# Substitutions in an antibody Fv against a DUF3515 domain-containing protein

The target is a DUF3515 domain-containing protein from Streptosporangiales.

Target sequence: MQVPVPSPDAATQRLCQGLRLPEKVHGQKRRDTSPDSPLTAAWGSPAIALRCGVPRPAVLRPTSELVTINGIDWFGQPADRPVTFTAVGRQAYVEVTVPPKYNPAGDVLIELGPSIKATIPAKPEGQI

Starting Fv, with each chain numbered sequentially: VH: QVQLQESGPGLVKPSETLSLTCTVSGFSISIGLSHWVRQAPGKGLEWLGVINGEGETIYNTPFTSRLTISVDTSKNQFSLKLSSVTAADTAVYYCARSHQSYFSHWGQGTLVTVSS VL: EIVLTQSPDFQSVTPKEKVTITCRASQSTLEPVHWYQQKPDQSPKLLIKHNSELLSGIPSRFSGSGSGTDFTLTINSLEAEDAATYYCQQKYRNIFTFGQGTKLEIK

Structure prediction before any mutation:
Amino acid sequence: MQVPVPSPDAATQRLCQGLRLPEKVHGQKRRDTSPDSPLTAAWGSPAIALRCGVPRPAVLRPTSELVTINGIDWFGQPADRPVTFTAVGRQAYVEVTVPPKYNPAGDVLIELGPSIKATIPAKPEGQI
Amino acid sequence: QVQLQESGPGLVKPSETLSLTCTVSGFSISIGLSHWVRQAPGKGLEWLGVINGEGETIYNTPFTSRLTISVDTSKNQFSLKLSSVTAADTAVYYCARSHQSYFSHWGQGTLVTVSS
Amino acid sequence: EIVLTQSPDFQSVTPKEKVTITCRASQSTLEPVHWYQQKPDQSPKLLIKHNSELLSGIPSRFSGSGSGTDFTLTINSLEAEDAATYYCQQKYRNIFTFGQGTKLEIK
């Protein structure tokens, strides 16, 4: 599965490398990514894809609509194909891309949230 | 230690504009979200609206025509103006800060009475 | 628009009893519910965030649960200082909504 590898700073890379992801998401098995990287993951076909250490979304504003699932704030970009969601308010941005086959995407985010919450510290209060 | 303090006149005449200021210490209001919430005597909490450090606002639907929230980041203050008030606008007014969809900090509240 | 309906509106309770307060959302949104305690002449105080996460310094007799449209605050073995009004709250599409409140009094 082709998944572009983010280029975070060293501190963000260390946080992301600690991320422990489930072997299955929405019933789909984990699969290899290309390039091979600890910063990326994929499940199923069509793939649910994850990228840890992406840049802050350019369109994200303090008043942007966020969905809070399992204590993680998610910023959705519904015009993306497939639709993407970025975990925000933490010391690394984690992007998840959800093909329409797996709708509603919230079920995917429910399963990924706990790993992110356990590994990627929150930013100071009020920061996203 | 984050602190919020409401200030302004406690008595406002009907048809006039209610005006309050919230002074924040221990935290920069240029970061995150600042809110106004009110509570009529003996009644529940009612969310009025929110502002960010850049001045973008979202108002609760019933108040969109009468409510203005503004921010002054240089003074670390944000403010409320509610126009054309009636007795129904008599309430304790709270300023608050939110984080991850919950209200993490509250001011002490100030009672504003609308009466001739 | 989300409406949060709490039940009961009012309850008179004997110390050491278990108290259950419910919050029903008018639709399911995946958004969490948060719980606040408000004593007379005081600001609201956050007790529980994200359905079930107890804040530091809050007694363990408080707990929260629920998902979808049905959320619950439980006080296991009520204490006299728990006499207060309790509110649930949810954010949906940048609109913040409170339940109407549940007042607890001690018998």

All structures and binding effects described here come from computation, not measurement.

## Heavy Asn52 to Arg

The starting Fv is our first template, and its heavy Asn52, in CDR-H2, rests against target Pro62 and Thr63. With Arg in its place, predicted binding falls sharply. The mutant cannot be placed reliably on the target, so its contacts are unknown, but a long, charged side chain probably lacks room beside this loop.

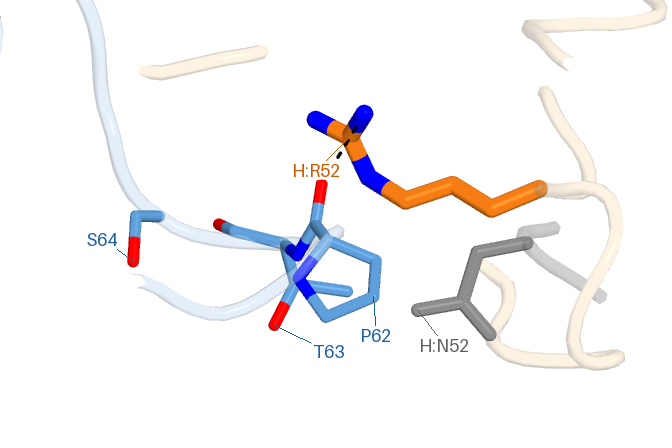
Heavy Asn52 to Arg, with the old side chain in gray, the new one in orange, and target Pro62, Thr63 and Ser64 in blue. Only one of the repeated predictions is pictured each time, with dashes for its possible hydrogen bonds; some don't hold up in repeat predictions, and the text doesn't count them.

## Light His50 to Thr

Light His50, in CDR-L2, lies against target Gly71. The Thr mutant is predicted to bind more weakly than the template, and its bound geometry is uncertain. Glycine leaves the backbone exposed for a flat ring to cover, and the shorter, branched Thr may not reach it.

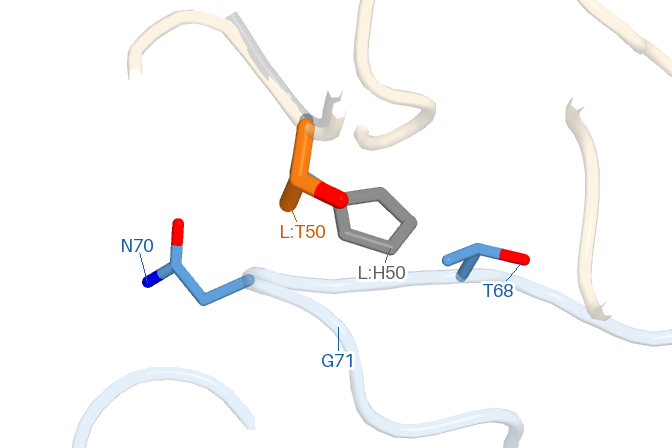
Light His50 to Thr, near target Thr68, Asn70 and Gly71.

## Heavy His105 to Asn

In CDR-H3, heavy His105 hydrogen bonds to target Glu125. Computed affinity after the change to Asn stands far below that of the template. No dependable complex emerges. Asn can also donate a hydrogen bond, so the loss may reflect the reach and orientation needed to meet the carboxylate.

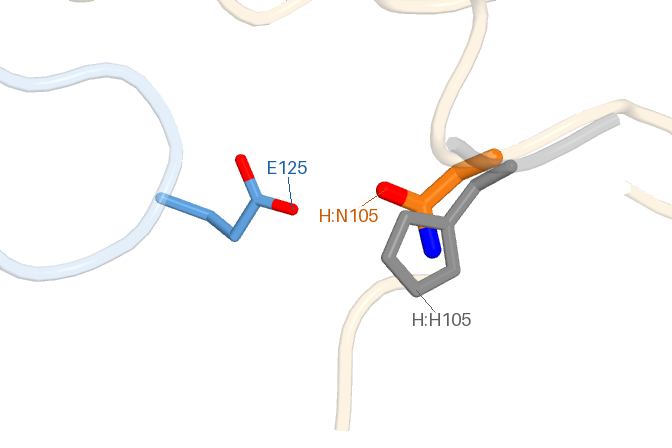
Heavy His105 to Asn, beside target Glu125.

## Heavy Ser104 to His

The neighbouring heavy Ser104 also hydrogen bonds to target Glu125. With His here, modelled binding drops steeply. The structure is too uncertain to interpret, though an imidazole ring could well crowd a spot that suits a small hydroxyl.

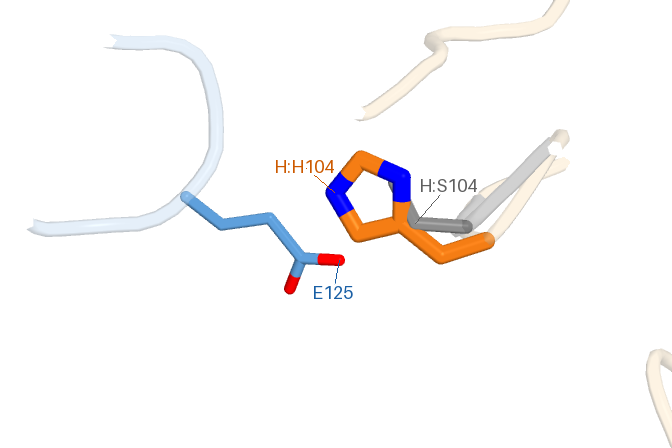
Heavy Ser104 to His, shown with target Glu125.

## Heavy Ile58 to Gln

Heavy Ile58, in CDR-H2, only grazes target Thr63. For the Gln mutant, expected binding is much weaker than the template's, and no binding mode is well defined. So marginal a contact does not explain the size of the loss. Perhaps the hydrophobic Ile helps support the surrounding antibody loops.

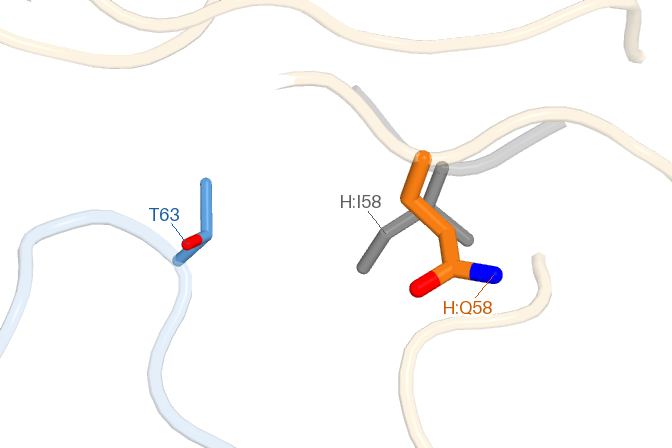
Heavy Ile58 to Gln, next to target Thr63.

## Heavy Leu33 to His

Heavy Leu33, in CDR-H1, sits against the ring of target Pro62. Predicted affinity with His substituted is below that of the template. The new contacts cannot be assigned, but the nonpolar proline surface plausibly prefers an aliphatic partner to a polar imidazole.

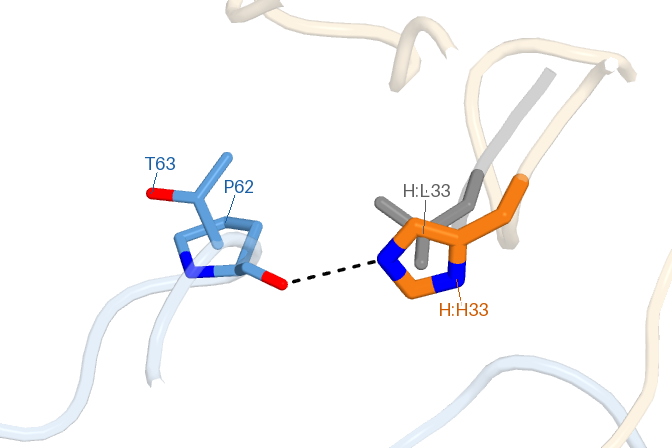
Heavy Leu33 to His, with target Pro62 and Thr63.

## Light Asn94 to His

Light Asn94, in CDR-L3, hydrogen bonds to the backbone of target Thr63 and leans on target Glu65. With His in place, computed binding falls a long way, and the model gives no trustworthy arrangement. A backbone partner has little freedom to adjust, so the larger ring may be unable to reproduce the amide's bond.

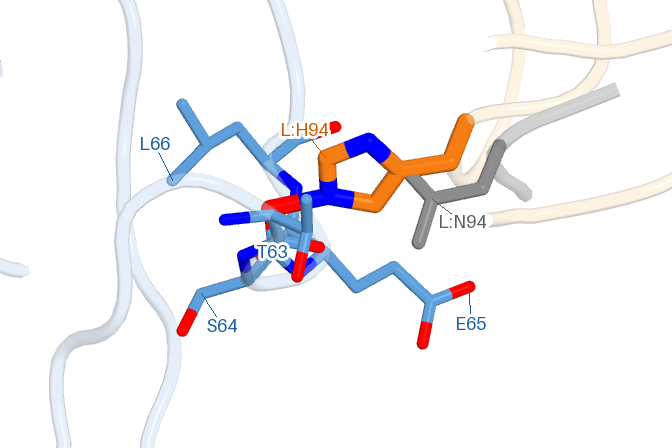
Light Asn94 to His, alongside target Thr63, Ser64, Glu65 and Leu66.

## Heavy Asn52 to Gln and heavy Ile58 to Met

This mutant lengthens two CDR-H2 side chains: heavy Asn52, against target Pro62 and Thr63, becomes Gln, and heavy Ile58, at the edge of target Thr63, becomes Met. Its predicted binding is weaker than the template's, and its placement is unresolved. Crowding at heavy position 52 would agree with the Arg result, but either substitution could be responsible. The starting Fv remains the template.

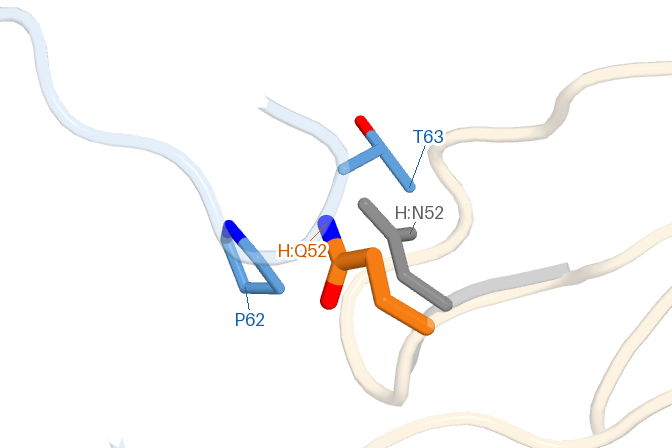
Heavy Asn52 to Gln, near target Pro62 and Thr63.

## Heavy Gln100 to Val

Heavy Gln100, in CDR-H3, hydrogen bonds to the backbone of target Gly71. Modelled affinity after the change to Val stands far above that of the template, and this mutant becomes the new template.

Val nestles against target Leu66 and Asp73, and heavy Tyr102 gains a hydrogen bond to target Glu125. Meanwhile heavy Ser104 loses its bond to that glutamate, and target Gly126 loses both its packing with heavy Ile31 and its backbone hydrogen bond with heavy Gly32. Seating a compact hydrophobic group beside the leucine seems to outweigh these losses, perhaps because Val costs less than Gln to desolvate and immobilize.

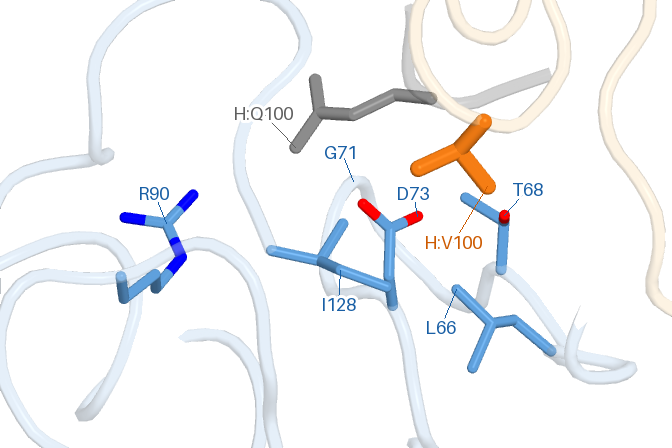
Heavy Gln100 to Val, among target Leu66, Thr68, Gly71, Asp73, Arg90 and Ile128.

## Heavy Asn52 to Ser

In this template, heavy Asn52 touches target Pro62 and Thr63 and hydrogen bonds to the threonine. With Ser in place, predicted binding rises, and the substitution is carried forward. Ser keeps only the contact with target Pro62, while light Glu31 picks up packing against target Val67. Since the position itself gives up contacts, the benefit probably comes from smaller size, which may let the target loop settle more comfortably.

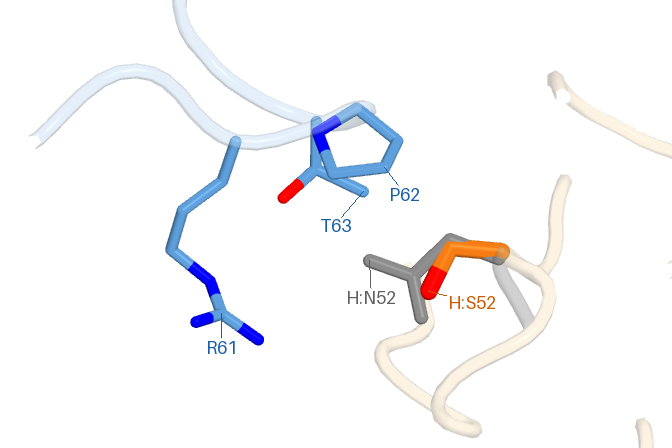
Heavy Asn52 to Ser, beside target Arg61, Pro62 and Thr63.

## Light Glu31 to Tyr

Light Glu31, in CDR-L1, lies along a target strand, touching Val67 and hydrogen bonding to the backbone of Thr68. The Tyr mutant's computed binding is much weaker than the template's.

Tyr still meets target Val67 but trades the backbone bond for one to target Glu65. Light Lys91 loses its bond to the backbone of target Leu66, and light His50 leaves target Gly71. Heavy Glu56 shifts its packing from target Arg61 to Thr63, and heavy Ile58 and Tyr102 gain packing on target Thr63 and Glu125, respectively. The bulky ring appears to disturb the light chain's fit along the target backbone, at a cost the new contacts do not repay.

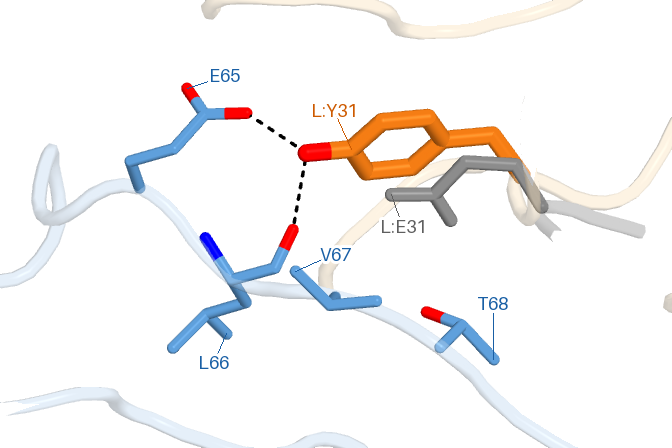
Light Glu31 to Tyr, with target Glu65, Leu66, Val67 and Thr68.

## Heavy Ile31 to Asp and heavy Ser98 to Gly

Heavy Ile31, in CDR-H1, now only brushes target Gly126 and Gln127, and heavy Ser98, in CDR-H3, scarcely reaches target Gly126. Expected affinity with Asp and Gly in their respective places stands above that of the template, so both are kept.

Heavy Asp31 packs against target Gln127, heavy Gly98 stays at the fringe of target Glu125 and Gly126, and heavy His99 gains packing on target Gly126. Asp may suit this polar edge better, and Gly may let CDR-H3 draw closer, but their contributions cannot be separated.

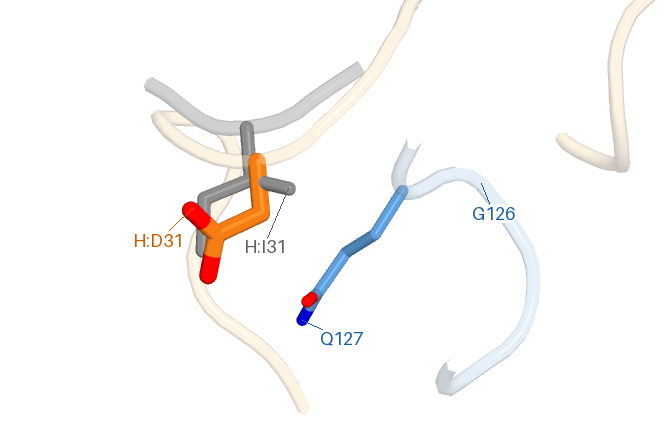
Heavy Ile31 to Asp, near target Gly126 and Gln127.

## Heavy Tyr102 to Val and light Leu30 to Tyr

Heavy Tyr102, in CDR-H3, hydrogen bonds to target Glu125, and light Leu30, in CDR-L1, rests on target Ile69. With Val and Tyr in their respective places, modelled binding stays about level, and the template is retained.

Heavy Val102 has no persistent target contact, and heavy His99 loses its packing on target Glu125 and Gly126. Light Tyr30 keeps target Ile69, reaches target Gly106 and hydrogen bonds to target Asp107. Heavy Phe27 also meets target Glu125, and heavy Asp31 bonds to target Gln127. Gains and losses may cancel, though neither substitution is tested alone.

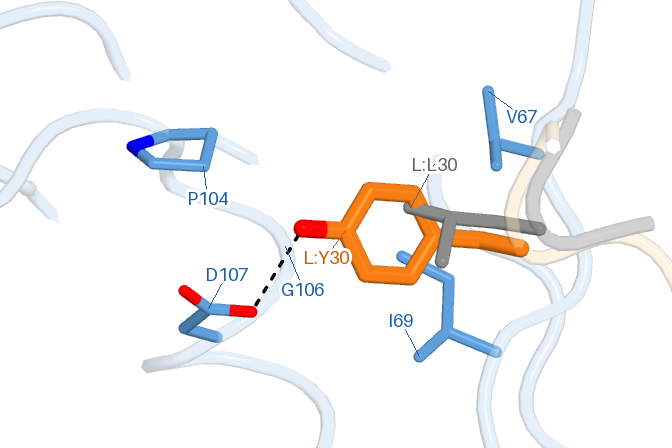
Light Leu30 to Tyr, among target Val67, Ile69, Pro104, Gly106 and Asp107.

## Heavy Ser52 to Leu

Heavy Ser52 contacts target Pro62. The Leu mutant is predicted to bind far more weakly than the template and has no convincing bound structure. Leu might seem a natural partner for proline, but the Arg, Asn and Ser comparisons likewise suggest that space is limiting here.

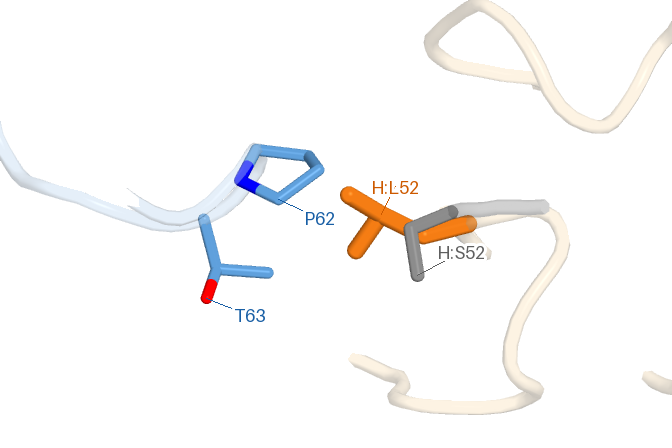
Heavy Ser52 to Leu, next to target Pro62 and Thr63.

## Heavy His99 to Gln

Heavy His99, in CDR-H3, lies against target Glu125 and Gly126 and hydrogen bonds to target Asp73 and the Gly126 backbone. Computed affinity after the change to Gln is roughly level with that of the template, which keeps His. Gln still touches target Gly126 and bonds instead to the backbone of target Gln127, while heavy Tyr102 loses its bond to target Glu125. The thinner contacts do not fully explain the tie, although a flexible amide may be an adequate partner for this stretch of backbone.

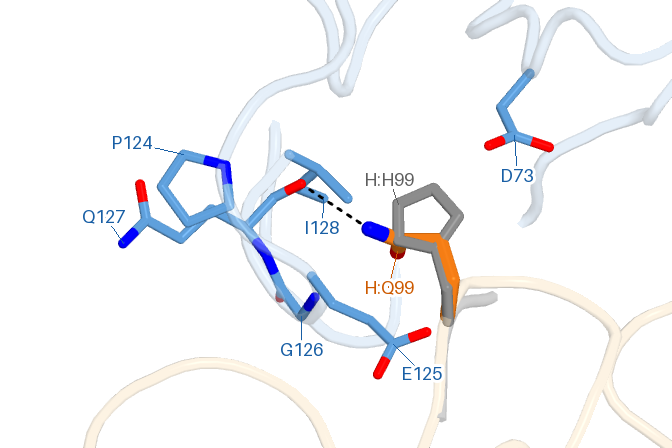
Heavy His99 to Gln, with target Asp73 and the segment from Pro124 to Ile128.

## Heavy Ile58 to Thr and heavy Tyr102 to Ile

In the template, heavy Ile58 packs against target Thr63 and heavy Tyr102 bonds to target Glu125. With Thr and Ile in their respective places, predicted binding falls. Heavy Thr58 makes no lasting contact with the target, and heavy Ile102, lacking a hydroxyl, merely skims target Glu125. The lost packing, the lost hydrogen bond or both could account for the decline.

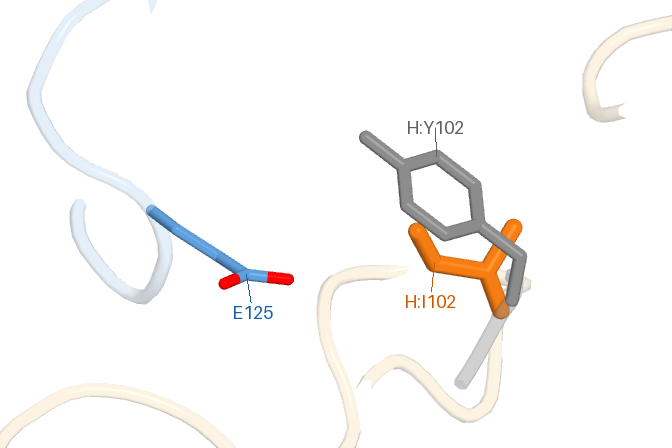
Heavy Tyr102 to Ile, beside target Glu125.

## The Fv with heavy Asp31, Ser52, Gly98 and Val100

The best design of the series combines heavy Ile31 to Asp, Asn52 to Ser, Ser98 to Gly and Gln100 to Val with an unchanged light chain. It is predicted to bind far better than the starting Fv, and its interface is modelled with confidence.

Final sequence: VH: QVQLQESGPGLVKPSETLSLTCTVSGFSISDGLSHWVRQAPGKGLEWLGVISGEGETIYNTPFTSRLTISVDTSKNQFSLKLSSVTAADTAVYYCARGHVSYFSHWGQGTLVTVSS VL: EIVLTQSPDFQSVTPKEKVTITCRASQSTLEPVHWYQQKPDQSPKLLIKHNSELLSGIPSRFSGSGSGTDFTLTINSLEAEDAATYYCQQKYRNIFTFGQGTKLEIK

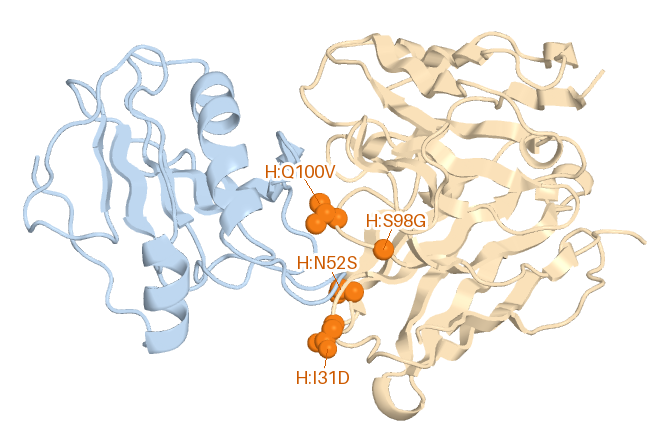
The whole final complex, with the target in pale blue, the Fv in pale orange and the side chains that differ from the start as orange spheres.

## What this target wants from a binder

In CDR-H3, the predictions favor a compact hydrophobic residue at heavy position 100, against target Leu66 and Asp73, and hydrogen bond donors around target Glu125, particularly heavy Ser104 and His105. Heavy Tyr102 joins them, though its own importance is not isolated, and heavy position 99 accepts His or Gln. Heavy Asp31 and Gly98 are favored as a pair near target Gly126 and Gln127.

At the target loop from Arg61 to Thr63, the models prefer a small residue at heavy position 52, with aliphatic side chains at heavy positions 33 and 58. Along target Thr63 to Gly71, they favor light Asn94 and Glu31 as backbone hydrogen bond partners and the ring of light His50 over the glycine. Light Lys91 also bonds to the target backbone, and salt bridges join heavy Glu56, light Arg93 and light Glu53 to target Arg61, Glu65 and Lys117, respectively, but these antibody positions are untested.

The predictions argue against bulk at heavy positions 52 and 104, aromatic rings at light positions 31 and 94, polar replacements for heavy Leu33 and Ile58, and shorter substitutes for heavy His105 and light His50. Overall, they favor side chains that fit the available space, even at the occasional cost of a hydrogen bond.